Q: The target is bacterial ribosome-binding factor A. Its sequence is: MAVPRSLKVGDLLKHEISNIMLREIKDPRVKFSTITAVKVSNDLKNAWVYISVMAEEEEKASELQALNHAESFVRNLLKTRVTLKYIPHLEFRLDETLDYAEKIERLIDQIKKEDV

The starting nanobody is: EVQLVESGGGVVQPGGSLRLSCAASGFTFSRYKMYWYRQAAGIERELIAAITSLGKTKYVDSVKGRFTISRDNSENTMYLQMNSLRAEDTGLYYCARFLKSDPIVYSREDYIWGQGTLVTVSS

The two are predicted to dock like this:
């Protein structure tokens, strides 16, 4: 059936925000981050940007806060890259799927260090 | 005062190896992610590798498999082992610490840099 407009906008934003992060942002925390999904509200006014960051657990909240403080910068760049009537406000959120895999790898490494 | 000092650069033939060091002082090295950058002539500095405080690593595709970043927190030193060197690896290599800055301000002063160490790969 027809793809909802919020899903089409989500796919567009995922592509364009990824490009902005790769090309326009010099912050190294962003350089190794990956956007895994973008979900857009039905009224197209809000977008949730799910990311995986390269950070130890205690650093993740502060790096996410840094990305959210950059929201207006990213949103302003989107205005020049897409032809949407209204650019949704962005909220960056952690995608913990990759973080869970890293946690498992650390536990495996810890077990290996304890073996004789 | 916070300082980063790179060393280990030199002239090497293609296919050769070098190990770079970054000696850190003036801060609690073990608490910070550290980065290697390089700069070829006429090009902006490019990030090539990062290492977290607990040793998780990431590399850009152009060096993945050939370069290994590591750290020794007891010696306040980060390393870059460079193998299978190519002519395009020639450049000035910098270690860097990114400051936890105000996220509204994206400035070049959000980094602490070393002076750089020159790597030349030539026949």
């Amino acid at each position: 059936m027809a793809v909802p407009r919020s899903l089409k906008v989500g796919d567009l934003l995922k592509h364009e925000i990824s490009n902005i992060m790769l090309r326009e942002i010099k912050d190294p925390r962003v350089k190794f981050s990956t956007i895994t999904a973008v979900k857009v509200s039905n009224d197209l006014k809000n977008a949730w940007v799910y990311i995986s960051v390269m950070a130890e657990e205690e650093e993740k909240a502060s790096e996410l806060q840094a990305l959210n403080h950059a929201e207006s910068f990213v949103r302003n760049l989107l205005k020049t890259r897409v032809t949407l009537k209204y650019i949704p406000h962005l909220e960056f959120r952690l995608d913990e799927t990759l973080d869970y895999a890293e946690k498992i790898e650390r536990l495996i490494d810890q077990i290996k260090k304890e073996d004789v | 005062e916070v300082q980063l000092v790179e060393s280990g650069g030199g002239v090497v033939q293609p296919g050769g190896s070098l190990r770079l060091s970054c000696a850190a002082s003036g801060f609690t090295f073990s608490r910070y992610k550290m980065y290697w950058y390089r700069q070829a002539a006429g090009i902006e500095r490019e990030l090539i590798a990062a290492i977290t405080s607990l040793g998780k690593t990431k590399y850009v595709d152009s060096v993945k498999g050939r370069f290994t970043i590591s750290r020794d927190n007891s010696e306040n030193t980060m390393y870059l082992q460079m193998n299978s060197l190519r002519a395009e690896d020639t450049g000035l290599y910098y270690c860097a610490r990114f400051l936890k800055s105000d996220p509204i301000v994206y400035s070049r002063e959000d980094y602490i840099w070393g002076q750089g160490t020159l790597v030349t790969v030539s026949s």

Where is the site?

A: It spans helices and loops around target Lys26 to Phe32 and Met54 to Phe73. Numbering runs sequentially along each chain, without an antibody scheme. Every structure and binding outcome here is predicted, not measured.

Q: Is p.Ser101Pro an improvement over the start?

A: No, it is a predicted step backward. Binder Ser101, in CDR3, only grazes target Arg29. The proline variant has no reliable pose, so the cause is unclear.

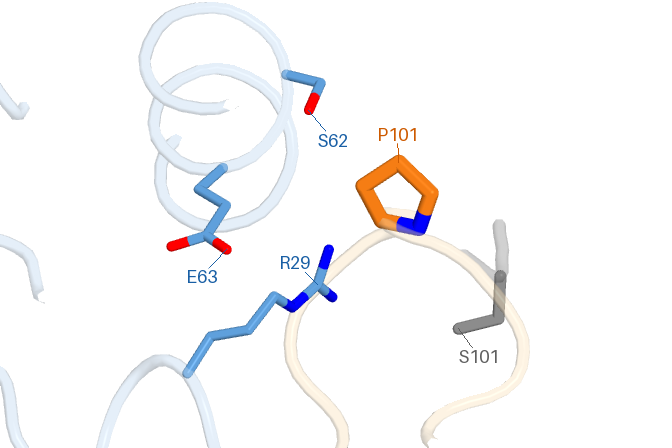
p.Ser101Pro on the earlier pose near target Arg29, Ser62 and Glu63, with the old side chain gray, the new orange and target residues blue. Only one of the repeated predictions is pictured each time, with dashes for its possible hydrogen bonds; only those that persist from model to model count as bonds in the text.

Q: How does p.Lys33Gly/p.Lys58Phe/p.Tyr111Phe compare with the start?

A: Its predicted affinity falls short. Originally, binder Lys33 forms a salt bridge with target Glu63, binder Lys58 rests on target Phe32 and Met54, and binder Tyr111 hydrogen-bonds to the target's Lys26 backbone. The variant cannot be placed confidently, and no single replacement can be blamed.

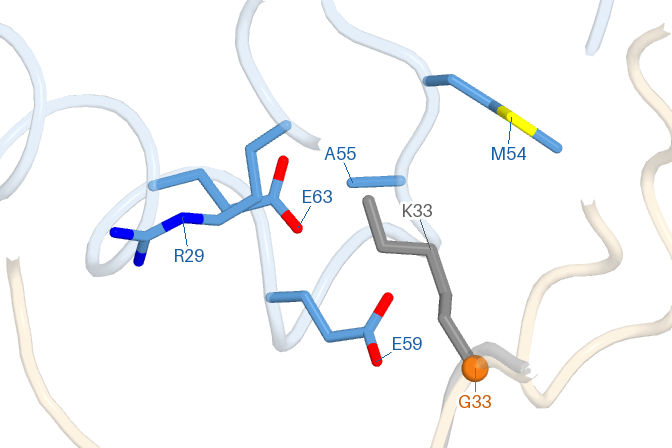
p.Lys33Gly on the earlier pose, near target Met54 and Glu63.

Q: Is p.Arg108Asp favourable or unfavourable?

A: Favourable in the prediction, and it is kept. Neither residue at this CDR3 position holds a target contact. Elsewhere, binder Lys56, Lys100 and Ile104 gain contacts with target Ala55, Arg29 and Phe73 respectively, suggesting an indirect effect.

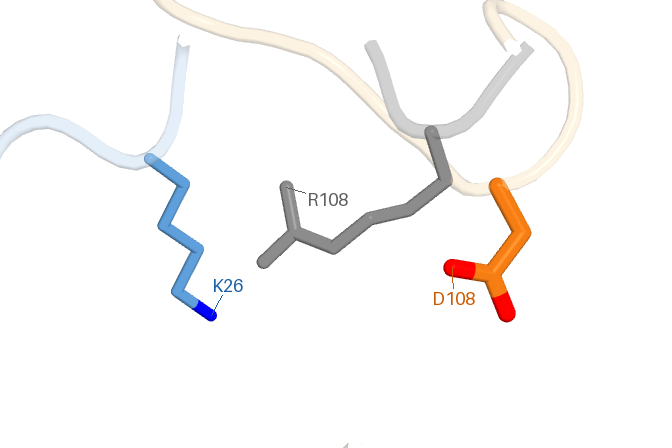
p.Arg108Asp, with target Lys26.

Q: Does p.Lys33Trp improve on the best design so far?

A: No, it is a large predicted step backward. Binder Lys33, in CDR1, bonds to target Glu63 and the Met54 backbone. Tryptophan yields no dependable pose and may be too bulky here.

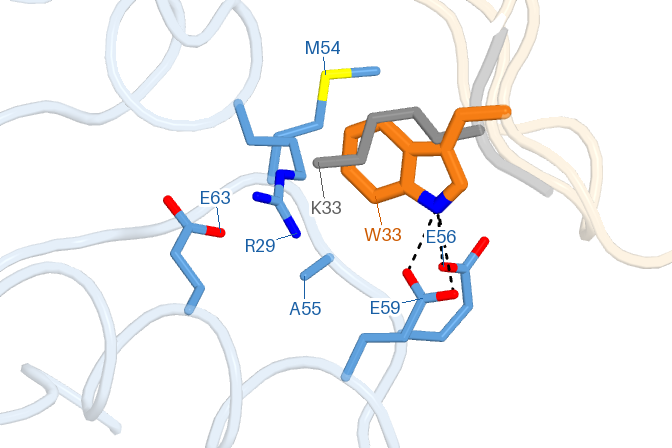
p.Lys33Trp near target Met54, Glu59 and Glu63.

Q: How does p.Phe98Ile/p.Ser101Pro compare?

A: It is predicted to outperform the best design so far, and both replacements stay. In CDR3, Ile98 retains phenylalanine's contacts with target Pro28 and Arg29 but leaves Asp27. Binder Pro101 preserves a backbone hydrogen bond to target Arg29, and binder Asp102 gains a bond to target His69. Proline alone hurts the starting design, so its effect may depend on its neighbours, or isoleucine may outweigh it.

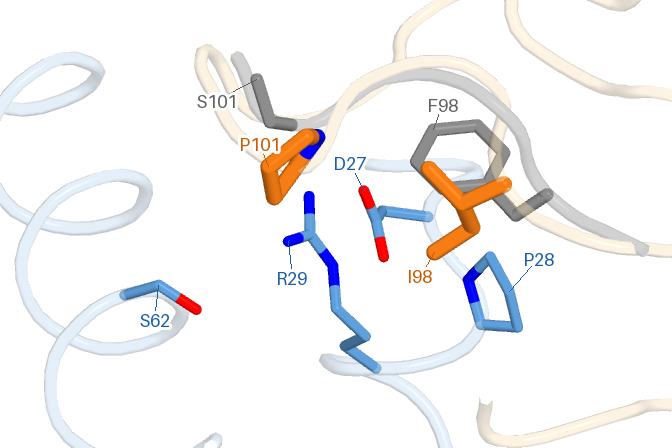
p.Phe98Ile/p.Ser101Pro near target Asp27, Pro28 and Arg29.

Q: Is p.Thr52Ser favourable or unfavourable?

A: Strongly unfavourable, as modelled. Binder Thr52, in CDR2, hydrogen-bonds to target Glu56 and nestles against Met54 and Ala55. Serine keeps the hydroxyl but gives no trustworthy pose, suggesting that threonine's methyl group supplies packing or orients the bond.

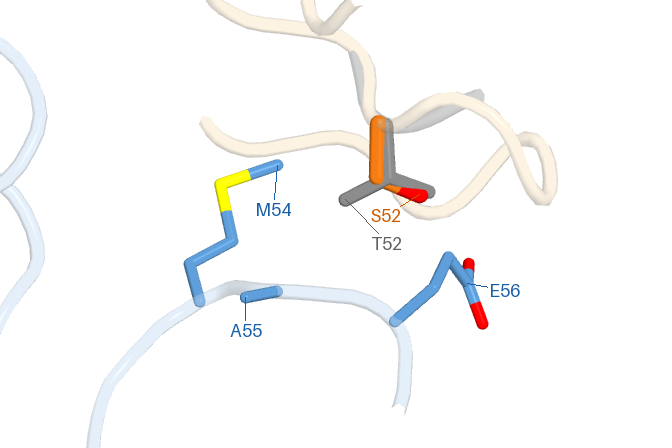
p.Thr52Ser on the earlier pose, near target Met54, Ala55 and Glu56.

Q: Is p.Val105Asn an improvement?

A: No, a major setback is predicted. Binder Val105 lies against target Asp27 and bonds to it through its own backbone. Asparagine makes no lasting contact, and neighbouring Ile104 loses packing too, so valine probably helps seat CDR3.

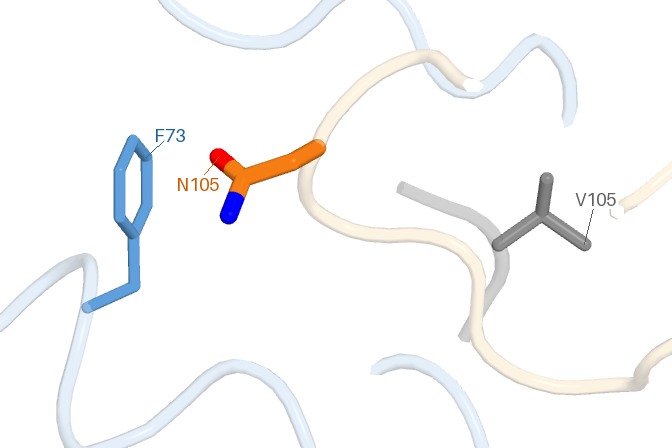
p.Val105Asn, with the old binder laid onto the new pose and target Phe73 shown.

Q: How does p.Pro103Ser/p.Ile104Leu/p.Tyr106Leu compare?

A: It comes out ahead in predicted affinity and carries forward. Binder Ser103 makes a backbone hydrogen bond to target Arg29, which proline only brushes. Binder Leu104 keeps target Asp27 and Ala70 while trading Ala66 and Leu67 for Ile25, and binder Leu106 stays on target Phe73. Binder Ser53 also gains bonds to target Glu59. This round cannot apportion the credit.

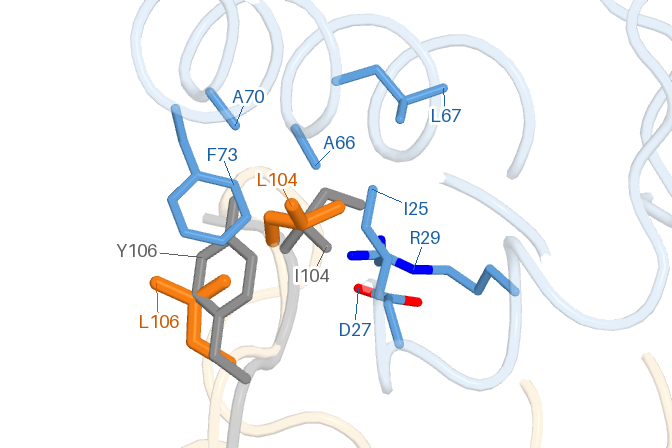
p.Ile104Leu/p.Tyr106Leu near target Ile25, Asp27, Ala70 and Phe73.

Q: Is p.Lys58Phe favourable or unfavourable?

A: Unfavourable, by prediction. Either side chain at this CDR2 position lies on target Phe32 and Met54, but binder framework residue Leu47 loses target Lys31. A rigid ring may fit less easily than a flexible chain.

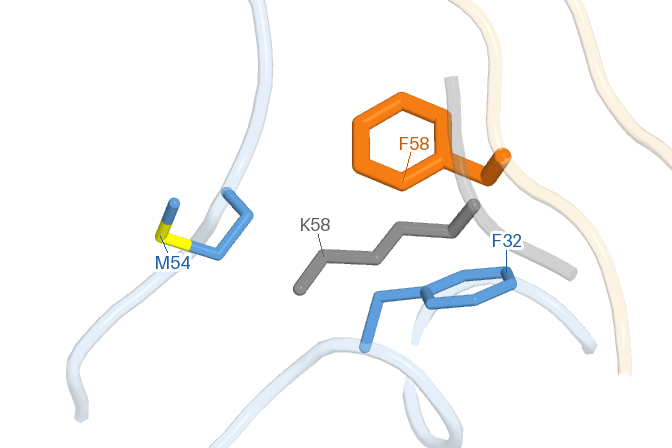
p.Lys58Phe beside target Phe32 and Met54.

Q: Does p.Tyr35Thr improve binding?

A: No, predicted binding drops sharply. Threonine at this CDR1 position still touches target Pro28, as tyrosine does, but binder Ile98 and Val105 lose that proline. The smaller side chain seems to loosen the surrounding cluster, despite new contacts elsewhere.

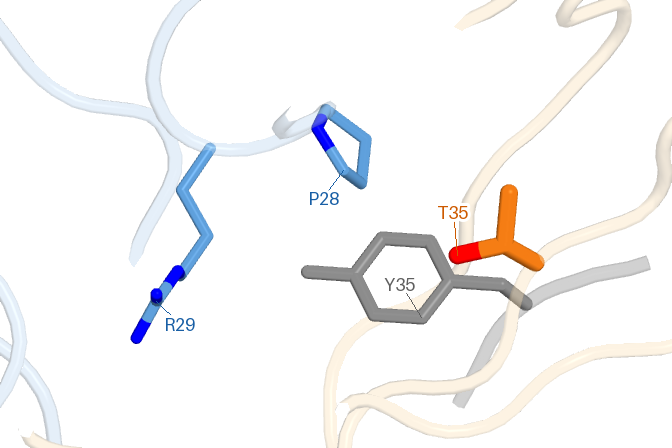
p.Tyr35Thr near target Pro28 and Arg29.

Q: How does p.Tyr35Leu/p.Pro101Ala compare?

A: It falls far short in the prediction. Binder Leu35 still meets target Pro28, and binder Ala101 keeps the backbone bond to target Arg29, though binder Lys33 leaves target Glu59. These contacts explain little; losing either the aromatic ring or proline's rigidity could matter.

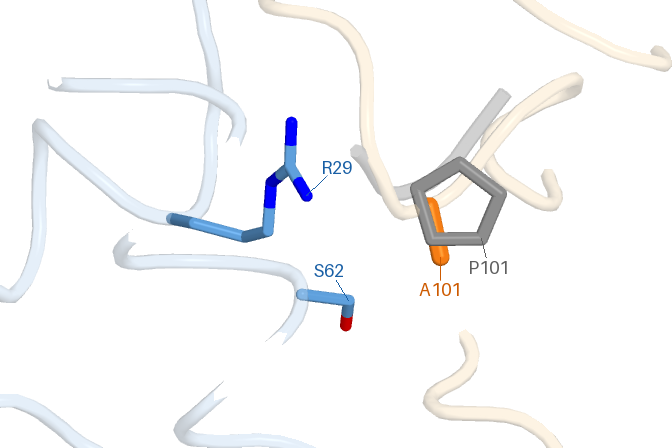
p.Pro101Ala near target Arg29 and Ser62.

Q: Is p.Tyr35Lys favourable or unfavourable?

A: Very unfavourable, as computed. No reliable pose emerges. Aromatic rings stack well against proline, and a charged, flexible chain is probably a poor substitute beside target Pro28.

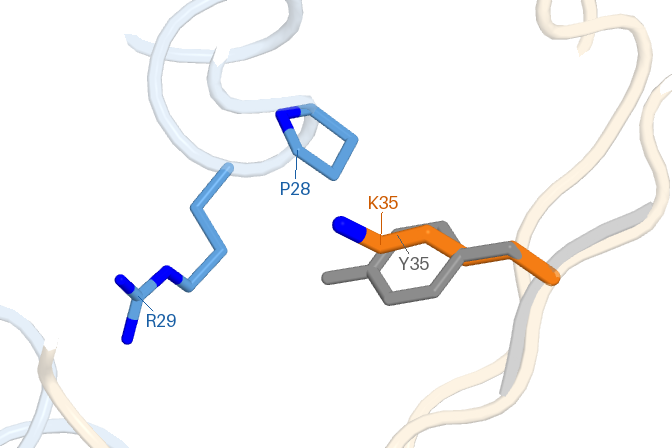
p.Tyr35Lys on the earlier pose, near target Pro28 and Arg29.

Q: Is p.Tyr35Arg an improvement?

A: No, it is another large predicted step backward, with an uncertain pose. Arginine's flat but charged end apparently cannot replace tyrosine against target Pro28.

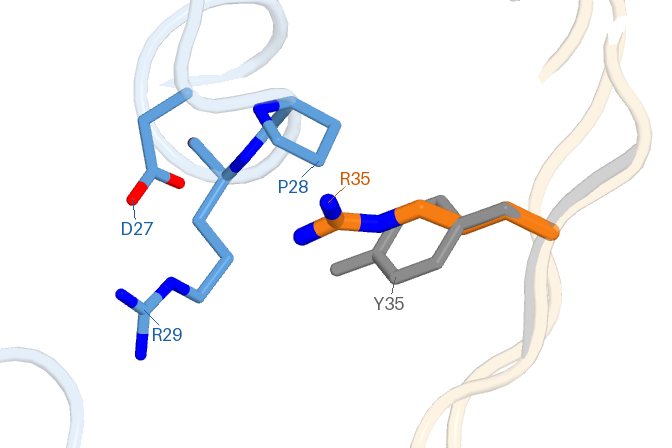
p.Tyr35Arg on the earlier pose, near target Asp27, Pro28 and Arg29.

Q: How does p.Leu106Tyr compare with the best design so far?

A: It is predicted to do better, so tyrosine returns to this CDR3 position. Both residues touch target Phe73, and pairing aromatic rings may suit that surface. The gain comes although binder Val105 loses its bond to the target's Asp27 backbone.

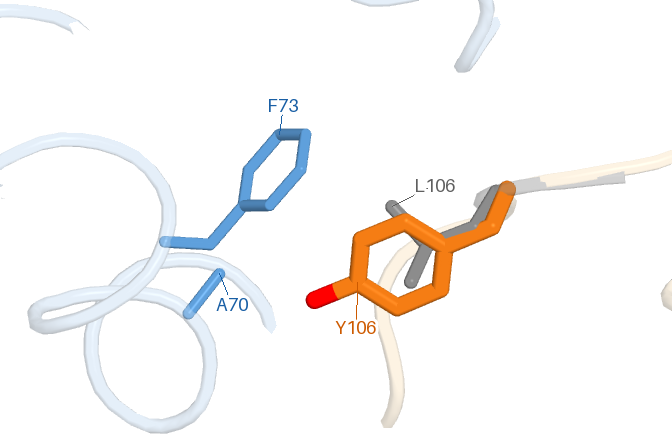
p.Leu106Tyr near target Ala70 and Phe73.

Q: Is p.Ser53Phe favourable or unfavourable?

A: Unfavourable in the model. Binder Ser53, in CDR2, hydrogen-bonds to target Glu59 through both hydroxyl and backbone. Phenylalanine instead lies across target Glu56, Glu58 and Glu59, probably a poor setting for a hydrophobic ring. Binder Glu44 also loses its salt bridge to target Lys26.

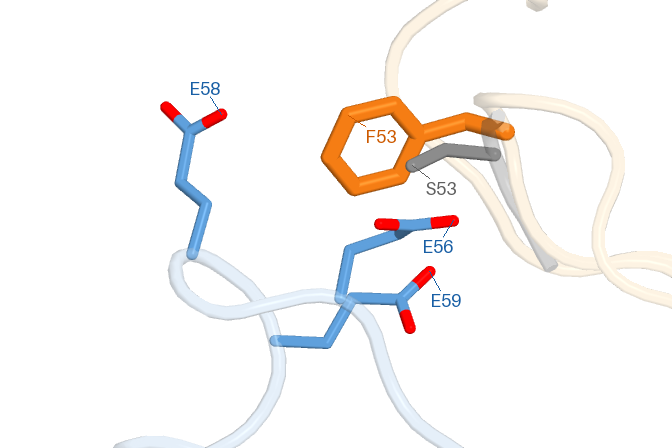
p.Ser53Phe near target Glu56, Glu58 and Glu59.

Q: Is p.Ser53Lys an improvement?

A: No, it is expected to bind far worse. Lysine touches target Glu58 and Glu59 but forms no salt bridge and loses serine's hydrogen bonds. Geometry appears to count for more here than opposite charge.

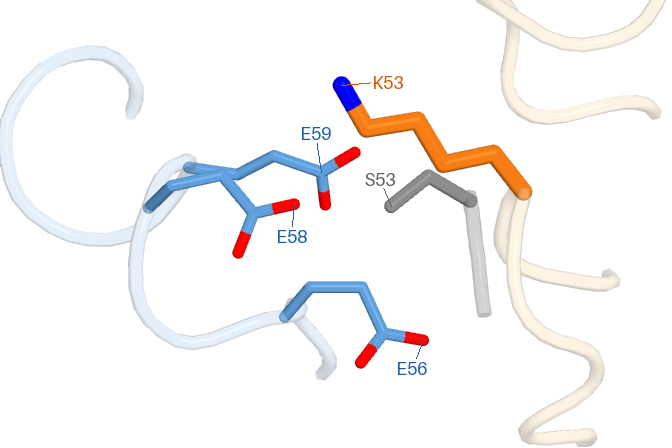
p.Ser53Lys near target Glu56, Glu58 and Glu59.

Q: How does p.Lys33Glu compare?

A: It outperforms the best design so far in the prediction and is kept. The binder gives up lysine's bonds to target Glu63 and Met54 and puts a negative charge near target Glu59, which does not explain a gain. Compensation may lie elsewhere: binder Lys58 now bonds to the target's Met54 backbone, binder Leu104 reaches target Phe73, and binder Val105 regains its bond to the target's Asp27 backbone.

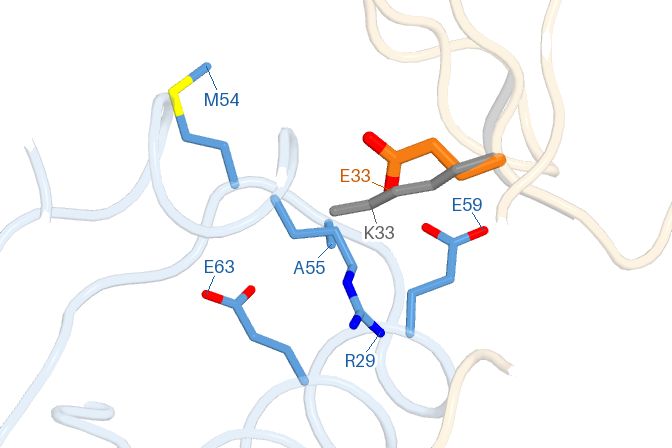
p.Lys33Glu near target Met54, Glu59 and Glu63.

Q: Is p.Asp108Ser favourable or unfavourable?

A: Neither; it looks neutral in the prediction, so aspartate stays. Neither residue steadily touches the target. The earlier gain here may therefore reflect removing arginine more than adding an acid.

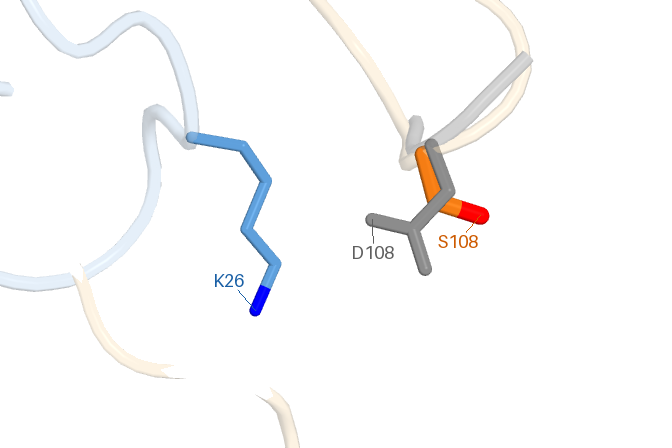
p.Asp108Ser, with target Lys26.

Q: Which design is best overall?

A: The one carrying p.Lys33Glu/p.Phe98Ile/p.Ser101Pro/p.Pro103Ser/p.Ile104Leu/p.Arg108Asp. It is predicted to bind far better than the start, with a confidently modelled interface. Its sequence is: EVQLVESGGGVVQPGGSLRLSCAASGFTFSRYEMYWYRQAAGIERELIAAITSLGKTKYVDSVKGRFTISRDNSENTMYLQMNSLRAEDTGLYYCARILKPDSLVYSDEDYIWGQGTLVTVSS

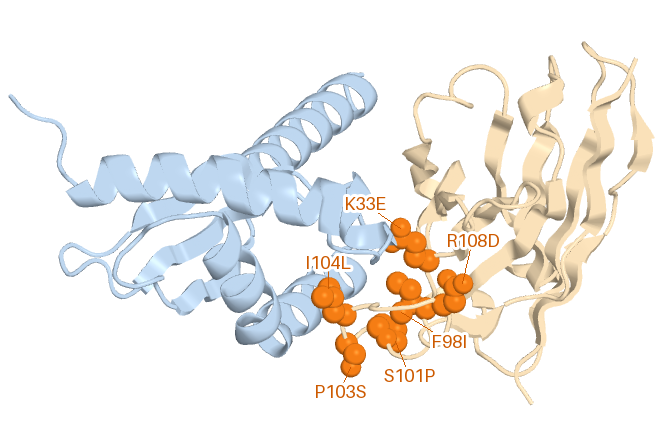
The whole final complex, with the target pale blue, the binder pale orange and side chains that differ from the start as orange spheres.

Q: What does this target want from a binder?

A: The predictions favour tyrosine at binder position 35 against target Pro28, with hydrophobic binder Ile98 and Val105 alongside. In CDR3, they favour backbone hydrogen bonds to target Asp27 and Arg29, and an aromatic residue at 106 joining Leu104 on target Phe73. In CDR2, they favour small hydroxyl-bearing Thr52 and Ser53 facing target Glu56 and Glu59, and flexible binder Lys58 over target Phe32 and Met54. Glutamate beats lysine at binder position 33 in the background tried, while 108 accepts aspartate or serine.

On the binder, they disfavour the non-aromatic replacements tried at 35, tryptophan at 33, serine at 52, large side chains at 53, phenylalanine at 58, asparagine at 105 and arginine at 108. Charge matching alone is a poor guide to this target's acidic patch.